# Exploring a minibinder for an ArsR-type protein

The target is an HTH arsR-type domain-containing protein from Enterobacterales.

Target sequence: MHDLSDEFQRANEAQFFLKSISNPSRLLILCALMKTPGLSNSEIATLCGLSVSSTSQYLVKMIDIGILERKKTGKEAHYSIKDERVIEVLTILKKIF

Starting minibinder: SRAREVIRAAAILIFFGDDDEQDYRDLINRLEEEEREADPEEREEIRTLRRILIRILRRIQSQ

Predicted complex (target, then binder):
Amino acid sequence: MHDLSDEFQRANEAQFFLKSISNPSRLLILCALMKTPGLSNSEIATLCGLSVSSTSQYLVKMIDIGILERKKTGKEAHYSIKDERVIEVLTILKKIF
Amino acid sequence: SRAREVIRAAAILIFFGDDDEQDYRDLINRLEEEEREADPEEREEIRTLRRILIRILRRIQSQ
């Protein structure tokens, strides 16, 4: 008898990963950071056409779930992609769309 | 406004453009031209995008 509990757990992990990036604003932020790492909140907000408040909320969440990292190298925090799987998936998505 | 149009063009280049150095130099120059006539808020956005474009250009040149 085949126990599918391991397969279901892997599917759940994939779902969480996909949900973490399945928002247009998150995708734009991730594309910007893939293009040039180390952007500040205000730079991301300006580039993506988002308020600083909305940008901050997206960034905090993506740091919390391990997709982004934050480094303070002066007066401002700067963000970069931590989870390399994001780069792989985004590269495919940009090729397809 | 013209400033808004150049700001939008810069974002499009960053998100959808290839790594053509001349396209980046052209947009940096256009942003500089529009900065002189821009409102204070637009001027700050222009300065921000100009810094980003210059950073990308340097990455392209270093590859």

All structures and binding changes here are computer predictions, not laboratory measurements.

## 1. What happens with p.Ala11Phe and p.Ile14Ala?

Each variant is compared with its parent, the best design so far, which for now is the starting minibinder. In the binder's first helix, Ile14 rests against target Leu47, while Ala11 only grazes it.

Prediction: Binding is far weaker, and the parent stays. The variant has no reliable bound position. Lost hydrophobic contact at 14 or crowding at 11 could be responsible.

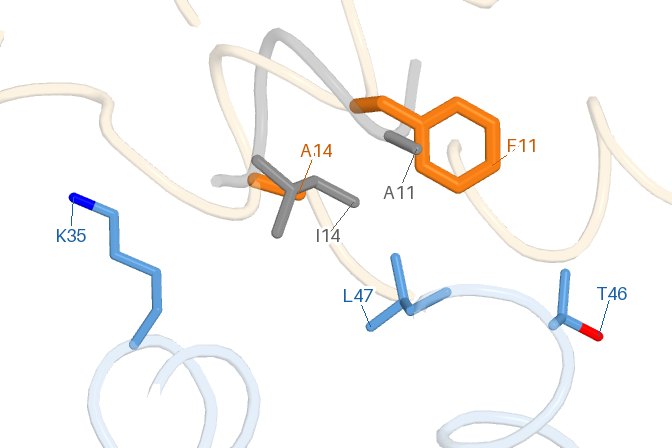
Binder p.Ala11Phe and p.Ile14Ala near target Lys35, Thr46 and Leu47, with old side chains gray, new ones orange and target residues blue. The close-ups each come from a single predicted structure, whose polar contacts are dashed; only those that persist from model to model count as bonds in the text.

## 2. How does the binder respond to p.Asp18Phe and p.Ile52Ala?

Binder Asp18 lies in a loop without lasting target contact. Ile52, in the third helix, packs against target Leu39 and Glu43.

Prediction: The variant scores far below the parent and is dropped. It cannot be placed confidently on the target. Alanine may leave a cavity at 52, though the loop substitution could also contribute.

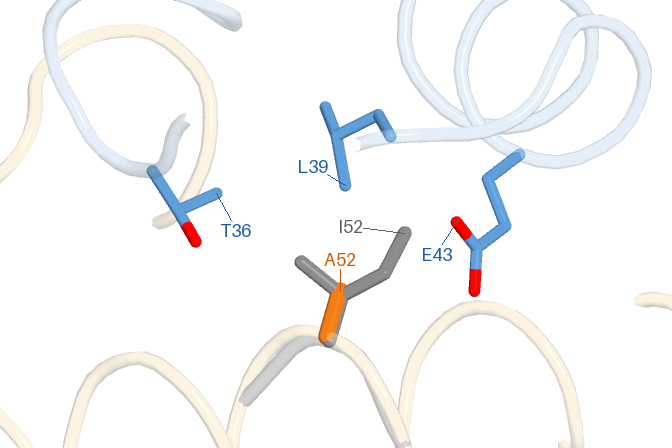
Binder p.Ile52Ala, overlaid on the parent's pose, with target Thr36, Leu39 and Glu43.

## 3. What about p.Glu45Gln with p.Ile52Phe?

Both sit in the binder's third helix, where Glu45 touches target Thr46 and Ile52 meets target Leu39 and Glu43.

Prediction: The pair is severely damaging and is discarded. No dependable complex emerges. An aromatic ring may be too bulky for the space isoleucine fills, but its effect is not isolated.

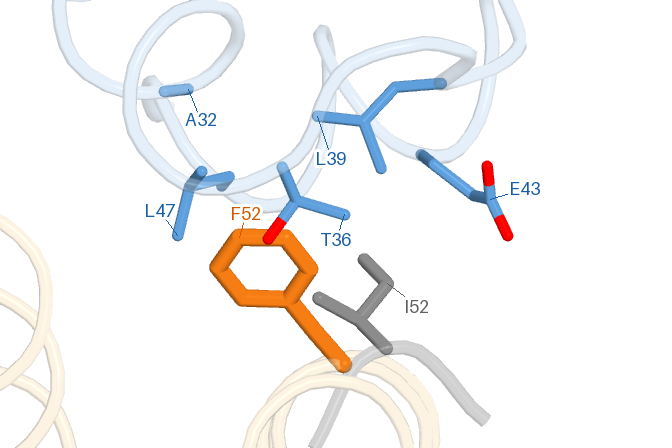
Binder p.Ile52Phe among target Ala32, Thr36, Leu39, Glu43 and Leu47.

## 4. What does p.Thr48Tyr do?

Thr48, also in the binder's third helix, lies against target Glu43 and Thr46.

Prediction: Binding is greatly reduced, so threonine stays. The bound arrangement becomes uncertain. Tyrosine is much larger and probably does not fit where the helices meet.

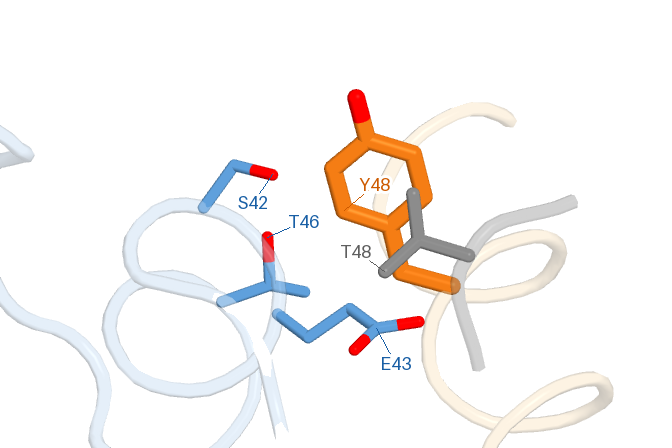
Binder p.Thr48Tyr beside target Ser42, Glu43 and Thr46.

## 5. How do p.Gly17Lys and p.Glu45Lys fare?

Binder Gly17, in the loop after the first helix, brushes target Lys35. Binder Glu45 rests on target Thr46.

Prediction: The variant scores below the parent and is set aside. Both lysines keep the old contacts, and binder Ile14 now reaches target Lys35, so the contacts do not explain the decline. Losing glycine's flexibility or adding positive charge near that target lysine might.

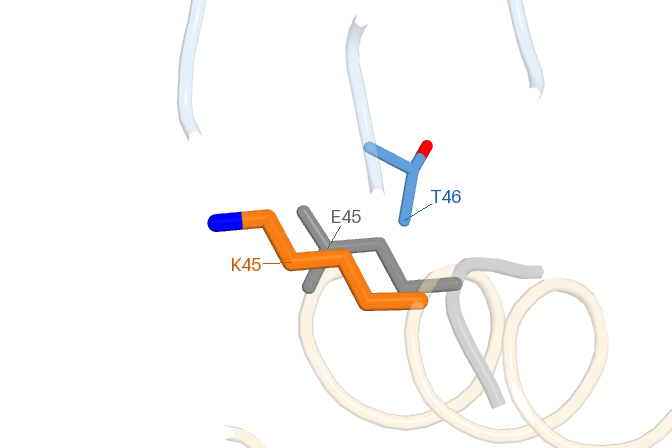
Binder p.Glu45Lys beside target Thr46.

## 6. What follows from p.Ala11Gln and p.Arg59Gln?

Binder Ala11 scarcely reaches target Leu47. Arg59, late in the binder's third helix, leans on target loop residues Thr36 and Pro37.

Prediction: Binding is stronger, and this variant becomes the parent. Binder Gln11 packs against target Leu47 and hydrogen-bonds to the backbone of target Thr46. Binder Gln59 hydrogen-bonds to the target's Thr36 and Lys35 backbone. Glutamine's reach and neutral amide seem to suit these polar groups, although neither substitution can be credited alone.

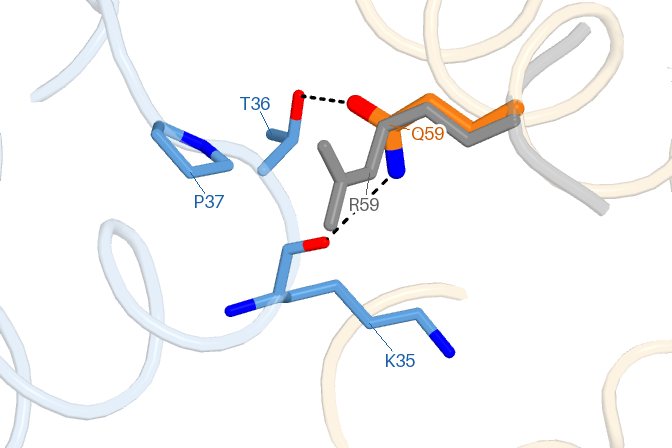
Binder p.Arg59Gln with target Lys35, Thr36 and Pro37.

## 7. What is the effect of p.Leu49Ser and p.Arg55Gln?

In the binder's third helix, Leu49 covers target Thr46 and Leu47, and Arg55 forms a salt bridge with target Glu43.

Prediction: This variant scores far below the parent, which is retained. With no trustworthy pose, the cause is unclear, but the pair removes both a hydrophobic side chain and a complementary charge.

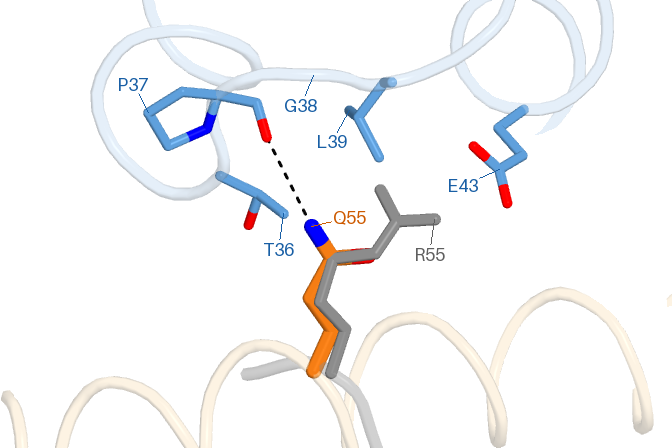
Binder p.Arg55Gln near target Thr36, Pro37, Gly38, Leu39 and Glu43.

## 8. Where does p.Ile54Val lead?

Ile54 belongs to the binder's third helix but makes no consistent contact with the target.

Prediction: Binding is essentially unchanged, and the parent stays. Valine does not engage the target either, which may explain the tolerance. A salt bridge from binder Arg51 to target Glu43 disappears without evident cost.

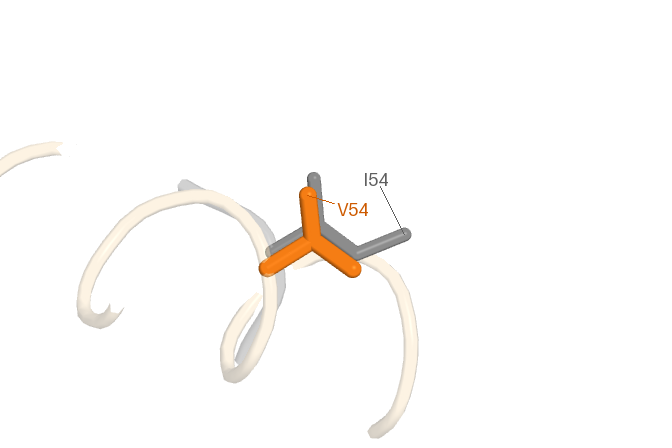
Binder p.Ile54Val, with no target residue close enough to draw.

## 9. How does p.Phe15Leu compare?

Phe15, in the binder's first helix, sits on a hydrophobic patch of target Leu28, Cys31, Ala32 and Leu47.

Prediction: The substitution is advantageous and is carried forward. Binder Leu15 keeps target Cys31, Ala32 and Leu47 and adds a backbone hydrogen bond to target Lys94. Binder Phe16 takes over target Leu28. Binder Gly17 gains a backbone hydrogen bond to target Lys35, while binder Gln59 loses its bond to that residue. The smaller leucine may let the helix end settle more snugly.

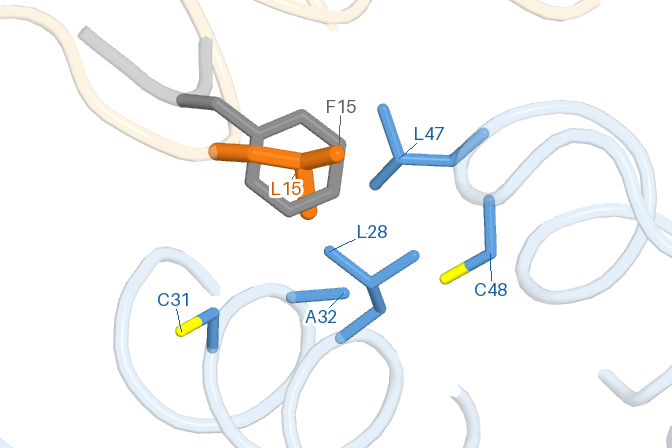
Binder p.Phe15Leu with target Leu28, Cys31, Ala32, Leu47 and Cys48.

## 10. What comes of p.Leu15Met and p.Glu45Asn?

Binder Leu15 contacts target Cys31, Ala32, Leu47 and Lys94, while binder Glu45 touches target Thr46.

Prediction: Binding is much weaker, and neither substitution is kept. Met15 trades target Cys31 for Leu28, binder Phe16 picks up Cys31, and Asn45 stays on target Thr46. Binder Arg51 and Arg55 lose their salt bridges to target Glu43, and binder Ile56 leaves target Thr36. This suggests a shifted third helix, which either substitution might cause.

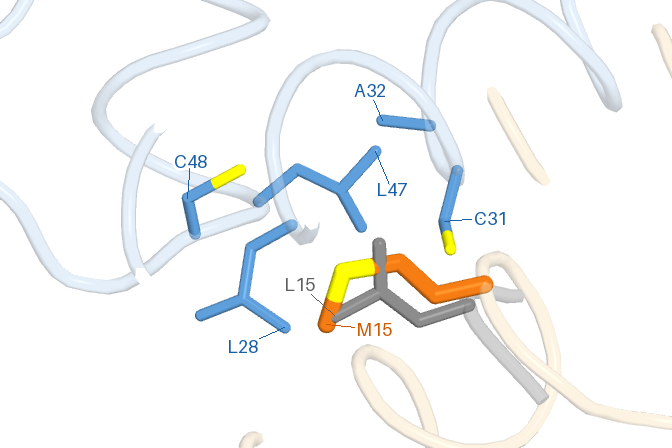
Binder p.Leu15Met with target Leu28, Cys31, Ala32, Leu47 and Cys48.

## 11. What does p.Glu45Lys do alone?

This reverses the charge of binder Glu45, which lies against target Thr46.

Prediction: The variant scores about level with the parent and is not adopted. Lysine keeps the contact, which probably depends little on charge. That casts suspicion on p.Gly17Lys in variant 5, although the parent has since changed.

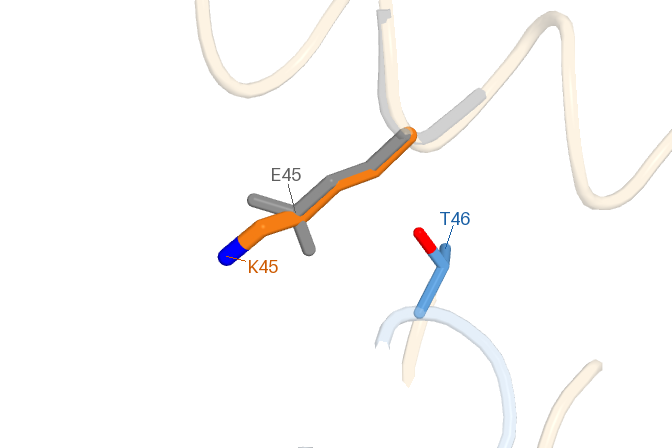
Binder p.Glu45Lys next to target Thr46.

## 12. How does p.Ile52Met play out?

Binder Ile52 presents a branched side chain to target Leu39 and Glu43. Methionine is also hydrophobic, but longer and unbranched.

Prediction: Binding is sharply reduced, so isoleucine remains. Met52 keeps target Glu43 but exchanges Leu39 for Leu47. Binder Tyr24 gains a hydrogen bond to target Lys35, yet binder Arg51 loses target Glu43, and binder Ile56 and Gln59 lose target Thr36. Alongside the alanine and phenylalanine variants, this suggests that shape matters at 52 beyond hydrophobicity.

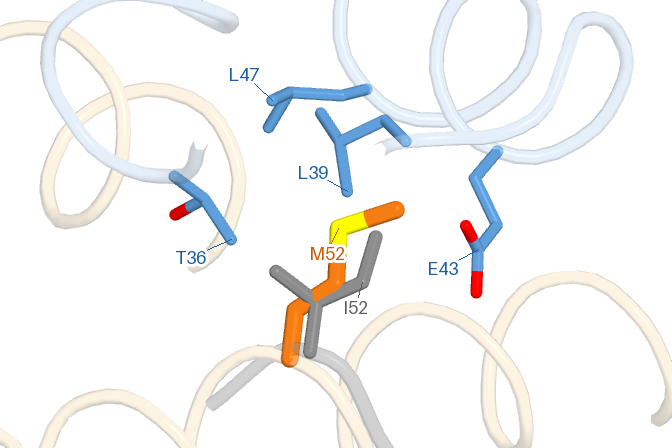
Binder p.Ile52Met among target Thr36, Leu39, Glu43 and Leu47.

## 13. What happens with p.Glu35Ala and p.Ile56Val?

Glu35, in the binder's second helix, has no persistent target contact. Ile56, in the third, rests on target Lys35 and Thr36.

Prediction: The variant scores above the parent and replaces it. Ala35 remains out of contact, Val56 keeps the same partners, and binder Gln59 regains its hydrogen bond to the backbone of target Lys35. Valine may allow a closer approach, or alanine may stabilize its helix; the pair leaves this open.

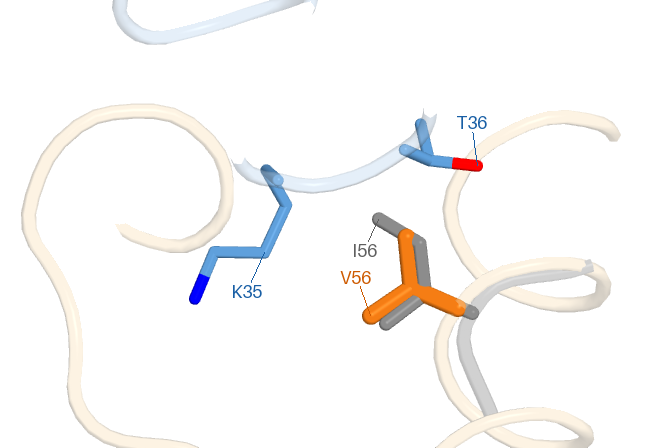
Binder p.Ile56Val beside target Lys35 and Thr36.

## 14. How does p.Glu45Lys behave in this parent?

Binder Glu45 still sits against target Thr46.

Prediction: The substitution is tolerated, with no clear gain, and the parent stays. Lysine again preserves the contact, perhaps because its carbon chain packs much as glutamate's does.

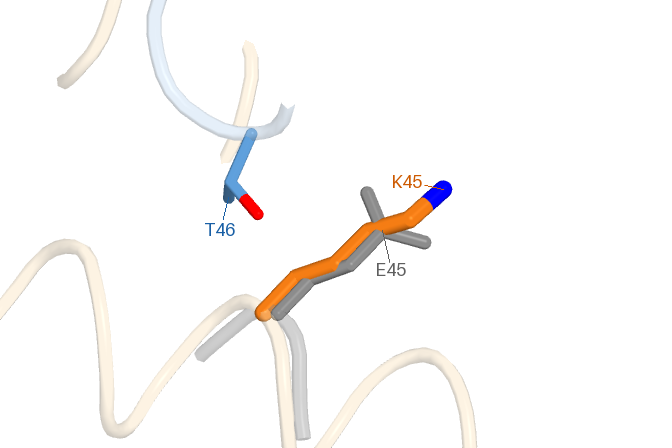
Binder p.Glu45Lys with target Thr46.

## 15. What is the result of p.Leu49Asn?

Binder Leu49 packs against target Thr46 and Leu47. Asparagine has a similar branching pattern but is polar.

Prediction: Binding is far weaker, and leucine is retained. Asn49 only skims those residues, although binder Gln59 adds packing against target Thr36. An amide is probably a poor partner for the target's nonpolar Leu47.

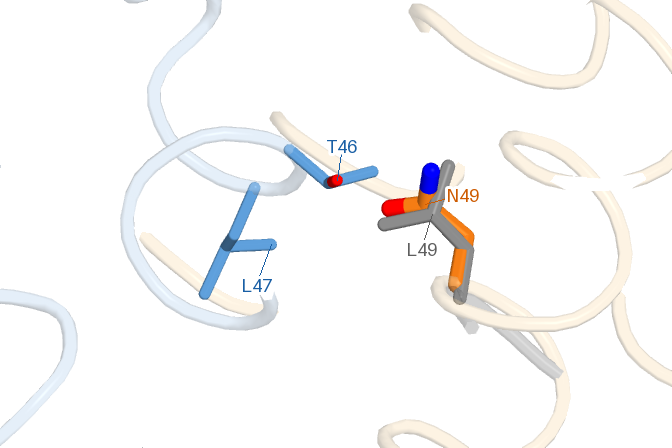
Binder p.Leu49Asn beside target Thr46 and Leu47.

## 16. What about p.Gly17Leu?

Binder loop residue Gly17 makes a backbone hydrogen bond to target Lys35.

Prediction: The substitution is highly damaging and is rejected. The hydrogen bond survives and binder Leu15 even gains target Cys48, so the contacts offer no explanation. The loop may need a backbone conformation that glycine adopts easily, which would also fit variant 5.

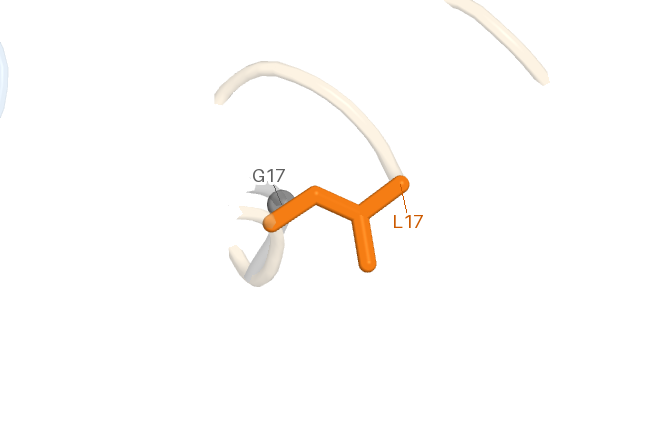
Binder p.Gly17Leu, with no target residue near enough to show.

## 17. How does p.Leu49Arg fare?

This puts a long, charged side chain where binder Leu49 meets target Thr46 and Leu47.

Prediction: The variant scores far below the parent and is dropped. It finds no convincing bound position. As with serine and asparagine, the likely problem is lost hydrophobic packing.

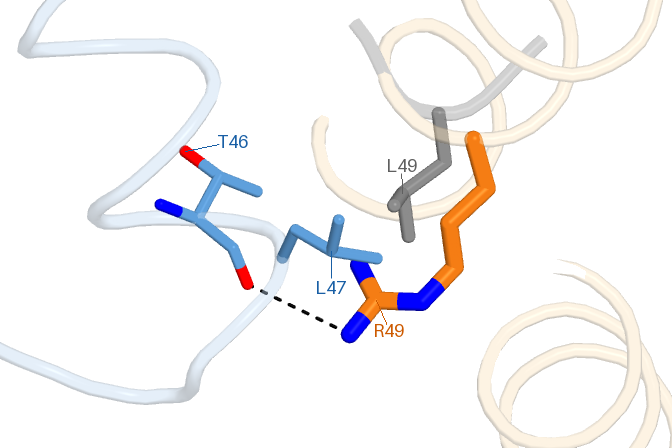
Binder p.Leu49Arg near target Thr46 and Leu47.

## 18. What do p.Phe16Glu and p.Glu45Asp do together?

Phe16, ending the binder's first helix, touches target Leu28. Binder Glu45 contacts target Thr46.

Prediction: Binding is about unchanged, so the parent stays. Glu16 loses hold of the target, Asp45 keeps its partner, and binder Gln59 adds packing on target Thr36. The phenylalanine contact appears dispensable, unless the other changes offset its loss.

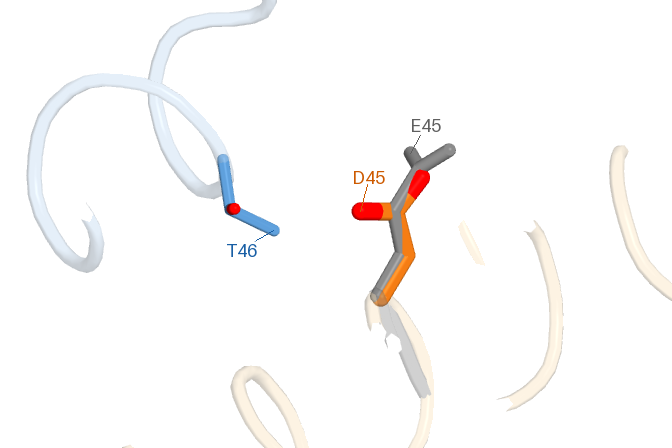
Binder p.Glu45Asp beside target Thr46.

## What this target wants from a binder

The best design is variant 13, carrying p.Ala11Gln, p.Phe15Leu, p.Glu35Ala, p.Ile56Val and p.Arg59Gln. Its interface is modelled with confidence, and its predicted binding is far stronger than the starting design's.

Final sequence: SRAREVIRAAQILILFGDDDEQDYRDLINRLEEEAREADPEEREEIRTLRRILIRVLRQIQSQ

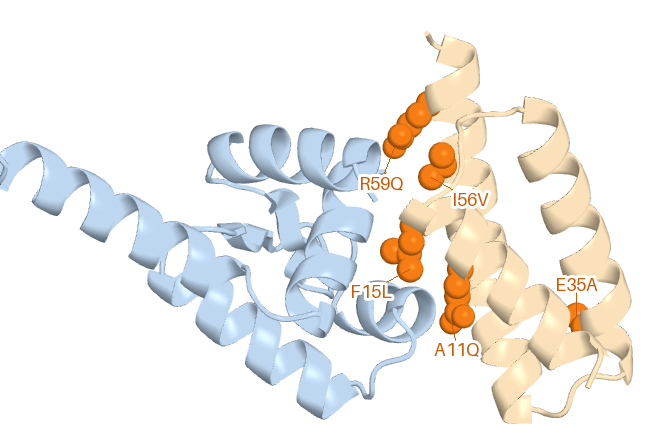
The final complex, with the target pale blue, the binder pale orange and side chains that differ from the start as orange spheres.

The predictions favor branched hydrophobic side chains at the center of the interface: binder Leu15 on target Cys31, Ala32 and Leu47, binder Leu49 on target Thr46 and Leu47, and binder Ile52 on target Leu39 and Glu43. Binder Ile14 probably belongs here too, though it changes only as part of a pair. Small residues are favored at binder Thr48 and Gly17.

Around that center, the predictions favor binder Gln11 and Gln59, which hydrogen-bond to the target backbone, and compact Val56 alongside Ala35, each supported only as a pair. Salt bridges join binder Asp19 to target Lys35 and binder Arg51 to target Glu43, but neither is tested directly. Binder positions 16, 45 and 54 look more permissive.

The substitutions to avoid, by these predictions, are polar or charged residues at binder position 49, a differently shaped side chain at 52, a bulky ring at 48 and a large replacement for the glycine at 17.